# Side-chain edits in a minibinder against a GTP cyclohydrolase 1 type 2 homolog

The target is the GTP cyclohydrolase 1 type 2 homolog from Methanothermobacter thermautotrophicus. Its binding site combines several helices with neighboring loops.

Target sequence: MITIRIDSLIELMDRVAPPELALPGDRIGYHGPEIEVEAVLVLMDYLEDVAVDGYDLLVLHHPPEVEPPIPYLTVHSNWDVADGGACDALADALGLDVESFLDPDTGVDRICRADLSLEELLERTGVLNPETLRVVNPREYVDRVAVVSGFGLSDKSLIMRAWSEGVSAYLSGDLTHGPAILGRNMDLTLIDAGHHATEMPGLHRLREVIEDFGVMAELLDTGTPWSEYRAAYI

Starting 68-residue binder: MDFSYAEFLVFFEYLDDKGVKGFDYLSAERLREMLAELMKTEEYKRRYAAFDKKFRKHREARRKNTGR

Folding the sequences together gives this model.
């Protein structure tokens, strides 16, 4: 383990997830004084009950809504877009071959070759440890699947783009009622594995990138902000 | 005709701005037809151009900084 200047870690992260890849208006980058870094904590979200003692820096995927008590570096949509970033990590975790972008203009996505039964594709999502899976318009066979780490199924425009592109399935998280109604009318299978589960491969890869640079990096998985219950006898 | 994410996004923002309700309940084919007609209008072209200008630099950065 080594101690480095924050500028060196910022330079690494700028090569891995170039800031110019971030979507317009995204809140990314470093906030803090000039420091030396020996220990990093990687988080999806900063939550006030997270103990930060013993760390010099937070690396966050989501921009914080409450000011963290130590310096932090946010890699958000630039990490989603980056080669080897969040969406590539998701595809890799599912054993899918990335072929292209679903939307070349933003790049927050990937089109992958699956050539799997839906059942086998759903079984592969087990590696993500999703709280639950929700499927709209189940089908037997998936040739191509679009994947988006995190939010994709809350975005009606991405659902329309996936339908227009003619992929068999679209896998992401955050499916809500309106987008599900929209998608129900399509020849397109929607697979909601959850925001948290679909972002975990990217978080693990982010920790690994930092650790491979020589800095101690730990990931704290705070889980989903809810628990799933099923009413069996009502 | 295939439409981009940006074209659908500007379309849905237009529908929201005009207070159009219930478009989630229309078929994808119907929505595509509505977009194709809307794209002929000067108002849509103006909205799209403003959106596209905002994304031009990021498209260039993506092309330079990804394998695609």

The binder's first helix lies against target Lys156, Ser157 and Met160, and its second against Met160 and Trp163. Its third reaches the target loops around Pro24 and Asp105.

All structures and changes in binding described here are computed predictions, with no measurement to confirm them. Each round edits the current lead, initially the starting binder, and only a superior variant replaces it.

## Round 1: Phe55 to Asn, Asn65 to Lys

The variant ties with the current lead by the score. In the third helix, Asn55 gives up most of phenylalanine's packing against target Leu23, Pro24 and Thr106. Lys65 turns a hydrogen bond with target Glu20 into a salt bridge. The effects may cancel, or both may be small.

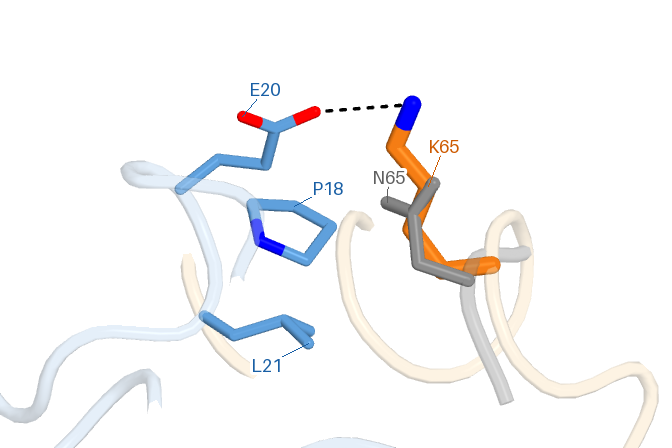
Asn65 to Lys near target Pro18, Glu20 and Leu21, with the old side chain gray, the new orange and the target blue. In every panel, a dashed line is a polar contact in that particular model; the text goes by what most predictions agree on, which may be fewer bonds.

## Round 2: Arg32 to Asp, Thr66 to Arg

This pair is inferior by the score. Second-helix Asp32 still rests against target Trp163. Near the binder's end, Arg66 gains a hydrogen bond to the target Pro104 backbone but leaves Leu21 and Asp83. Either the charge reversal at 32 or the bulk at 66 could be responsible.

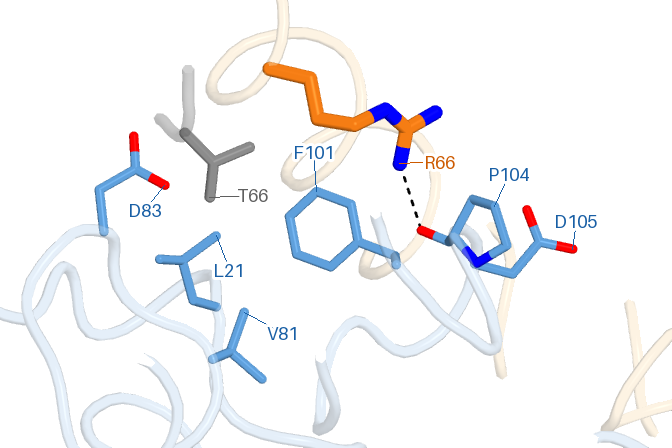
Thr66 to Arg near target Leu21, Asp83, Phe101 and Pro104.

## Round 3: Asp2 to Asn, Arg59 to Tyr, Arg68 to Ile

The score hardly moves. Asn2 loses a hydrogen bond to target Ser164, Tyr59 meets target Asp105 without arginine's salt bridge, and Ile68 lets go of target Ser100 and Phe101. These interactions appear dispensable.

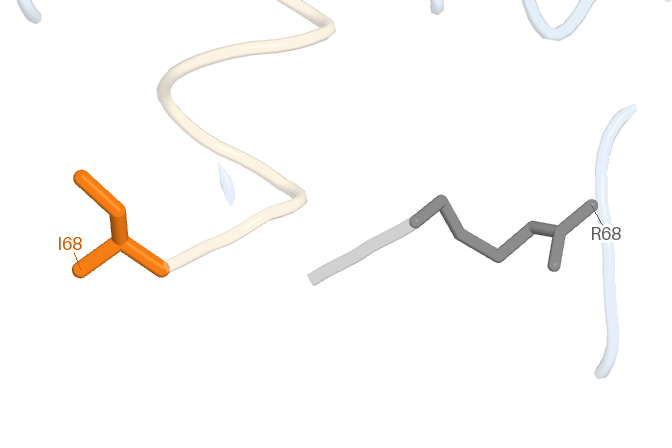
Arg68 to Ile, with the old binder overlaid on the new pose and no target residue near enough to draw.

## Round 4: Phe8 to Tyr, Ala28 to Pro

By the score this variant is superior, and it becomes the current lead. First-helix Tyr8 keeps its ring against target Ser157, Met160 and Arg161 and adds a hydrogen bond to Ser164. Pro28 retains alanine's contacts with target Met160, Trp163 and Met186 and also reaches Asn185.

The backbones of binder Tyr25 and Leu26 now bond to that asparagine. Proline early in the second helix may steady the preceding loop, though neither edit is tested alone.

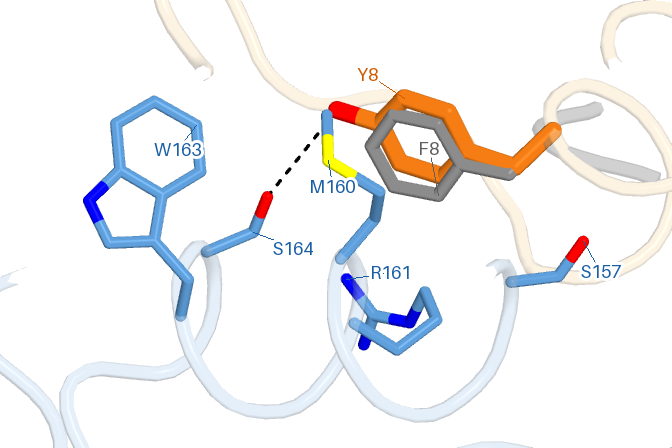
Phe8 to Tyr near target Ser157, Met160, Arg161 and Ser164.

## Round 5: Asp24 to Ser, Pro28 to Trp, Asn65 to Lys

The result is far inferior by the score. No reliable bound arrangement is predicted, so the new contacts are unknown. Serine cannot reproduce the salt bridge from loop residue Asp24 to target Lys156, and tryptophan may crowd proline's place. Lys65, tolerated in round 1, is a less likely cause.

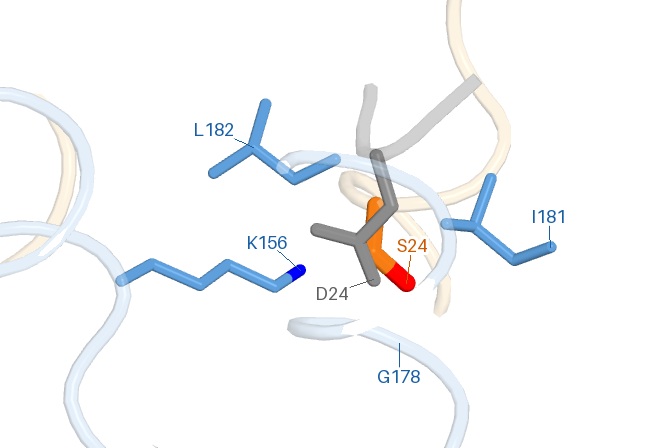
Asp24 to Ser, shown with target Lys156, Gly178, Ile181 and Leu182.

## Round 6: Asp24 to Asn, Arg62 to Met

These edits leave the score about level. Asn24 replaces the salt bridge to target Lys156 with a hydrogen bond and keeps its backbone bond to Leu182, suggesting that charge is not essential here. Third-helix Met62 loses arginine's hydrogen bonds but still lies against target Phe101, Thr106 and Gly107.

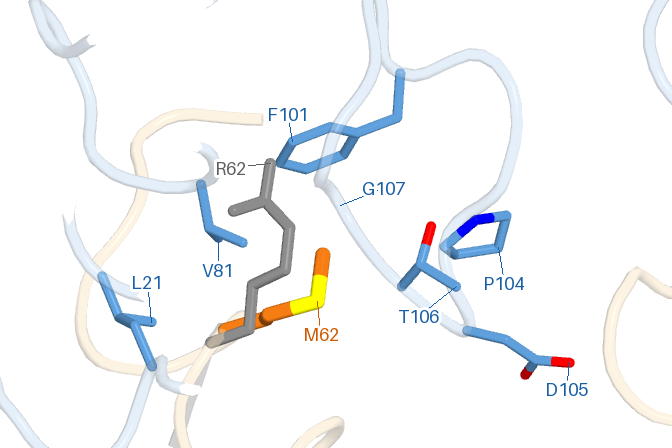
Arg62 to Met near target Phe101, Pro104, Thr106 and Gly107.

## Round 7: Phe12 to Asp, His58 to Phe

The score rates this pair far inferior. First-helix Phe12 covers target Lys156, Ser157 and Met160, whereas aspartate only grazes the first two. Phe58 finds new packing but loses histidine's hydrogen bond to the target Ala22 backbone. Uncovering the nonpolar methionine is a plausible cost, although both edits may contribute.

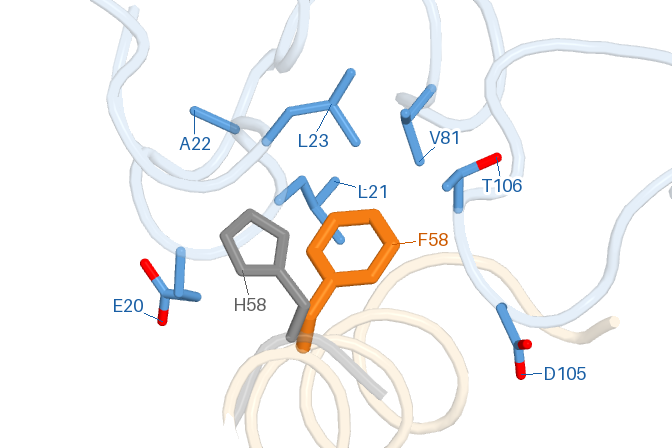
His58 to Phe near target Leu21, Ala22, Val81 and Thr106.

## Round 8: Tyr5 to Trp, Arg32 to Asn

Variant and current lead score about equally. First-helix Trp5 preserves the hydrogen bond to target Asp155 and most of tyrosine's packing, so either polar aromatic seems to fit. The shorter Asn32 loses a hydrogen bond to target Ser164 and only brushes Trp163, with no evident net cost.

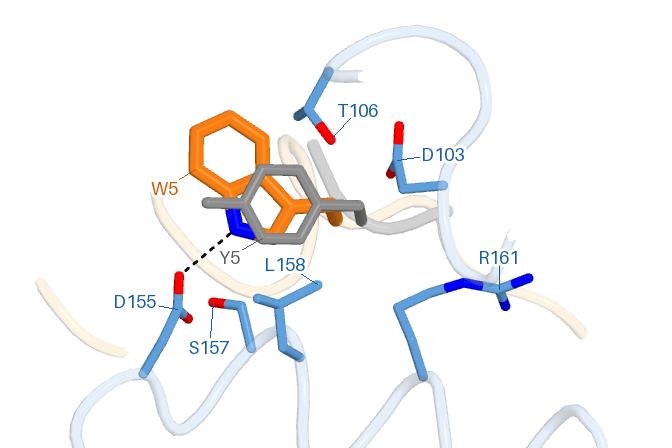
Tyr5 to Trp near target Asp103, Asp155 and Leu158.

## Round 9: Phe12 to Glu, Arg32 to Tyr, Lys54 to Tyr

This combination is far inferior by the score. Glu12 hydrogen-bonds to target Ser157, but abandons Met160 and brings negative charge close to Asp155. Tyr32 has no lasting contact, while Tyr54 meets target Pro24 as lysine does. As in round 7, an acid seems a poor substitute for the ring at 12.

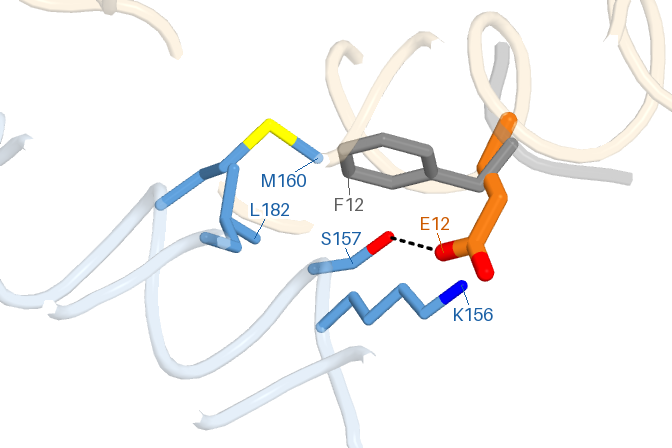
Phe12 to Glu near target Lys156, Ser157 and Met160.

## Round 10: Ser4 to Thr, Asp24 to Glu, Phe51 to Tyr

There is no clear change in the score. The longer Glu24 keeps the salt bridge to target Lys156, though the loop loses backbone bonds to target Leu182 and Asn185. Thr4 and Tyr51 merely skim the target, which may explain why they are tolerated.

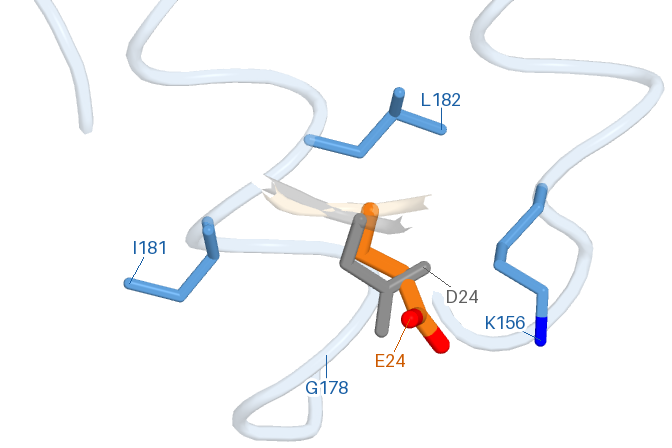
Asp24 to Glu near target Lys156, Gly178 and Leu182.

## Round 11: Asp2 to Lys, Arg59 to Phe

By the score, the pair is inferior. Lys2 gains a salt bridge to target Glu165, and Phe59 stays against target Asp105, so the local contacts do not explain the decline. Elsewhere, binder Tyr5 and Tyr8 both lose contact with target Arg161, which might matter.

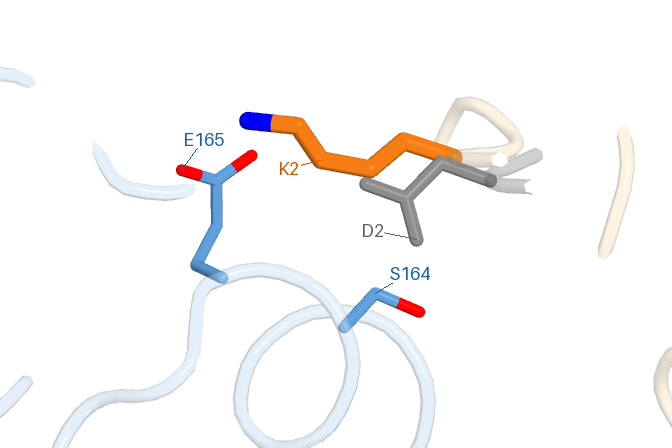
Asp2 to Lys near target Ser164 and Glu165.

## Round 12: Phe12 to Leu, Phe23 to Tyr

The variant comes out far inferior by the score. Leu12 still meets target Lys156 and Ser157 but falls short of Met160. Loop position 23 stays peripheral with either ring. Suspicion therefore falls on position 12, where being hydrophobic may not suffice without phenylalanine's size and flat face.

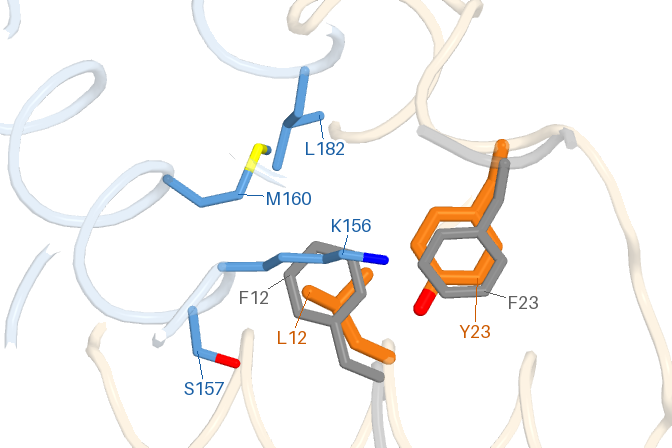
Phe12 to Leu and Phe23 to Tyr near target Lys156, Ser157, Met160 and Leu182.

## Round 13: Tyr8 to Ser, Asp24 to Ser

Together the serines are far inferior by the score. Ser8 retains target Ser157 but loses Met160, Arg161 and Ser164. Ser24 has neither the salt bridge to target Lys156 nor the backbone bond to Leu182. Serine looks too short at both positions, though their shares of the loss are unknown.

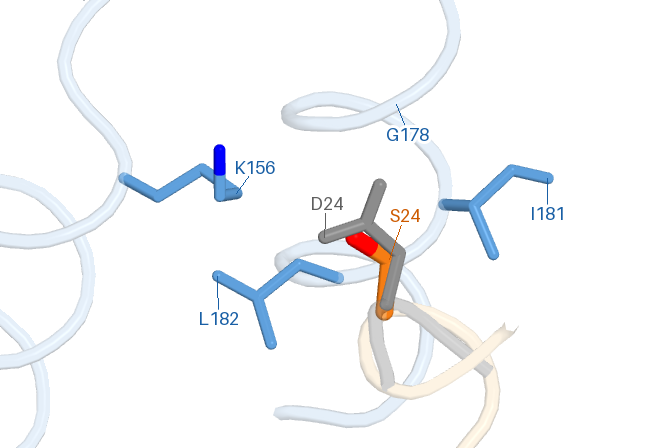
Asp24 to Ser near target Lys156, Gly178 and Leu182.

## Round 14: Leu9 to Thr, Arg62 to Met

This pair is superior by the score, and both edits join the current lead. First-helix Thr9 keeps its backbone bond to target Ser157 and adds one through its hydroxyl. Met62 trades hydrogen bonds for a nonpolar fit against target Val81 and Phe101, removing a positive charge near target Arg110.

Met62 gives no net gain alongside Asn24 in round 6. That points toward Thr9 without isolating it.

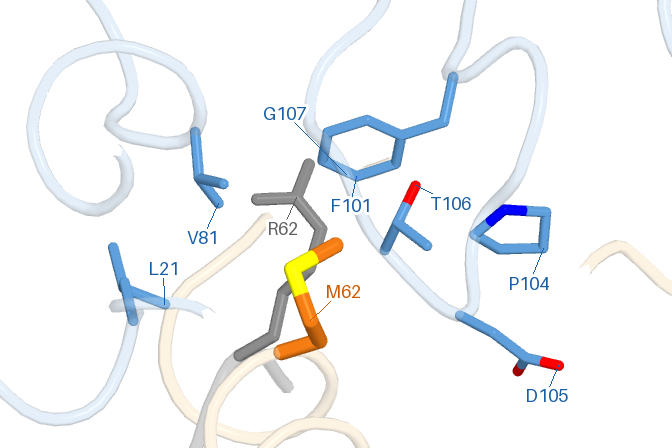
Arg62 to Met near target Val81, Phe101 and Thr106.

## Round 15: Tyr5 to Trp, Arg32 to Asn

On the updated lead, these edits again leave the score essentially unchanged. Trp5 keeps tyrosine's hydrogen bond to target Asp155, while Asn32 touches target Trp163 without bonding to Ser164. Both positions seem to allow some latitude.

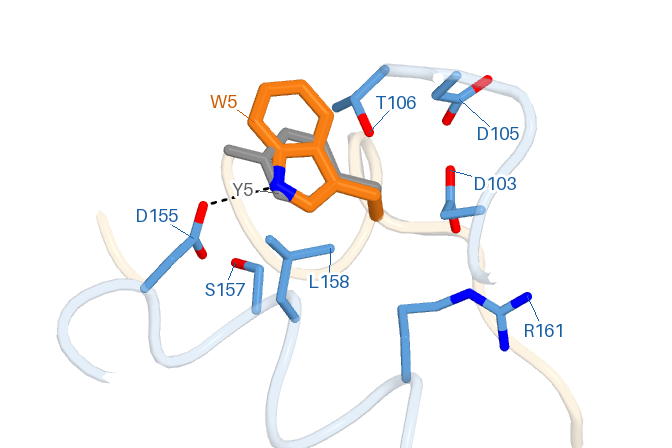
Tyr5 to Trp near target Asp103, Asp105 and Asp155.

## Round 16: Arg32 to Asn, Arg68 to Gln

The outcome is roughly a tie by the score. Asn32 largely withdraws from target Trp163, and Gln68 loses arginine's salt bridges to target Asp83 and Asp88. Such bridges may be worth little at a flexible terminus, or relieving repulsion from target Arg110 may compensate.

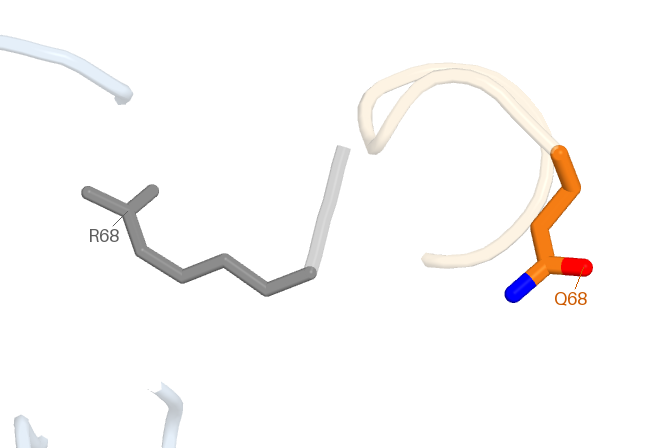
Arg68 to Gln, with the old binder overlaid on the new pose and no target residue within drawing range.

## Round 17: Asp2 to Lys, Arg59 to Phe, Ala61 to Ile

The trio is slightly superior by the score and is carried forward. Lys2 forfeits bonds to target Arg161 and Ser164 but turns likely repulsion from Glu165 into a salt bridge. Phe59 rests against target Asp105, whose salt bridge passes to binder Arg63. Ile61 offers target Glu20 a larger surface than alanine.

Both Ile61 and the round 14 edits distinguish this variant from round 11, so either could explain the reversal.

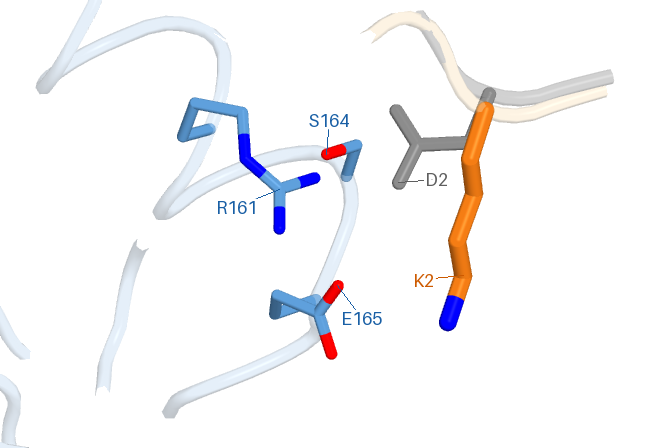
Asp2 to Lys near target Arg161, Ser164 and Glu165.

## What the target wants from a binder

The best design overall comes from round 17: MKFSYAEYTVFFEYLDDKGVKGFDYLSPERLREMLAELMKTEEYKRRYAAFDKKFRKHFEIMRKNTGR

It carries Lys2, Tyr8, Thr9, Pro28, Phe59, Ile61 and Met62. It is far superior to the start by the score, and its interface is predicted with confidence.

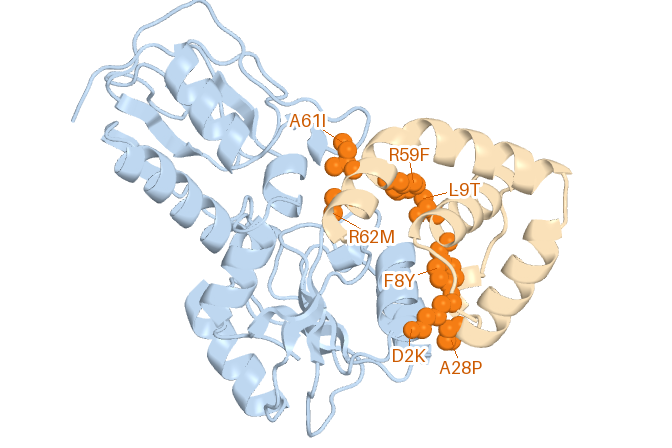
The final complex, with the target pale blue, the binder pale orange and side chains that differ from the start as orange spheres.

The predictions favor aromatic rings at binder positions 8 and 12, covering target Ser157 and Met160, with a small hydrogen-bonding threonine at 9. Tyrosine or tryptophan serves at 5. Position 24 suits a polar side chain that reaches target Lys156, whether Asp, Asn or Glu. Compact proline at 28 and nonpolar residues at 59, 61 and 62 accompany gains, though none is tested alone. The arginines at 32 and 68 look replaceable.

The predictions argue against acids or leucine at 12, serine at 8 or 24, and probably tryptophan at 28, with each warning inferred from combined edits. Overall, they favor preserving the packing around target Met160 over adding peripheral salt bridges.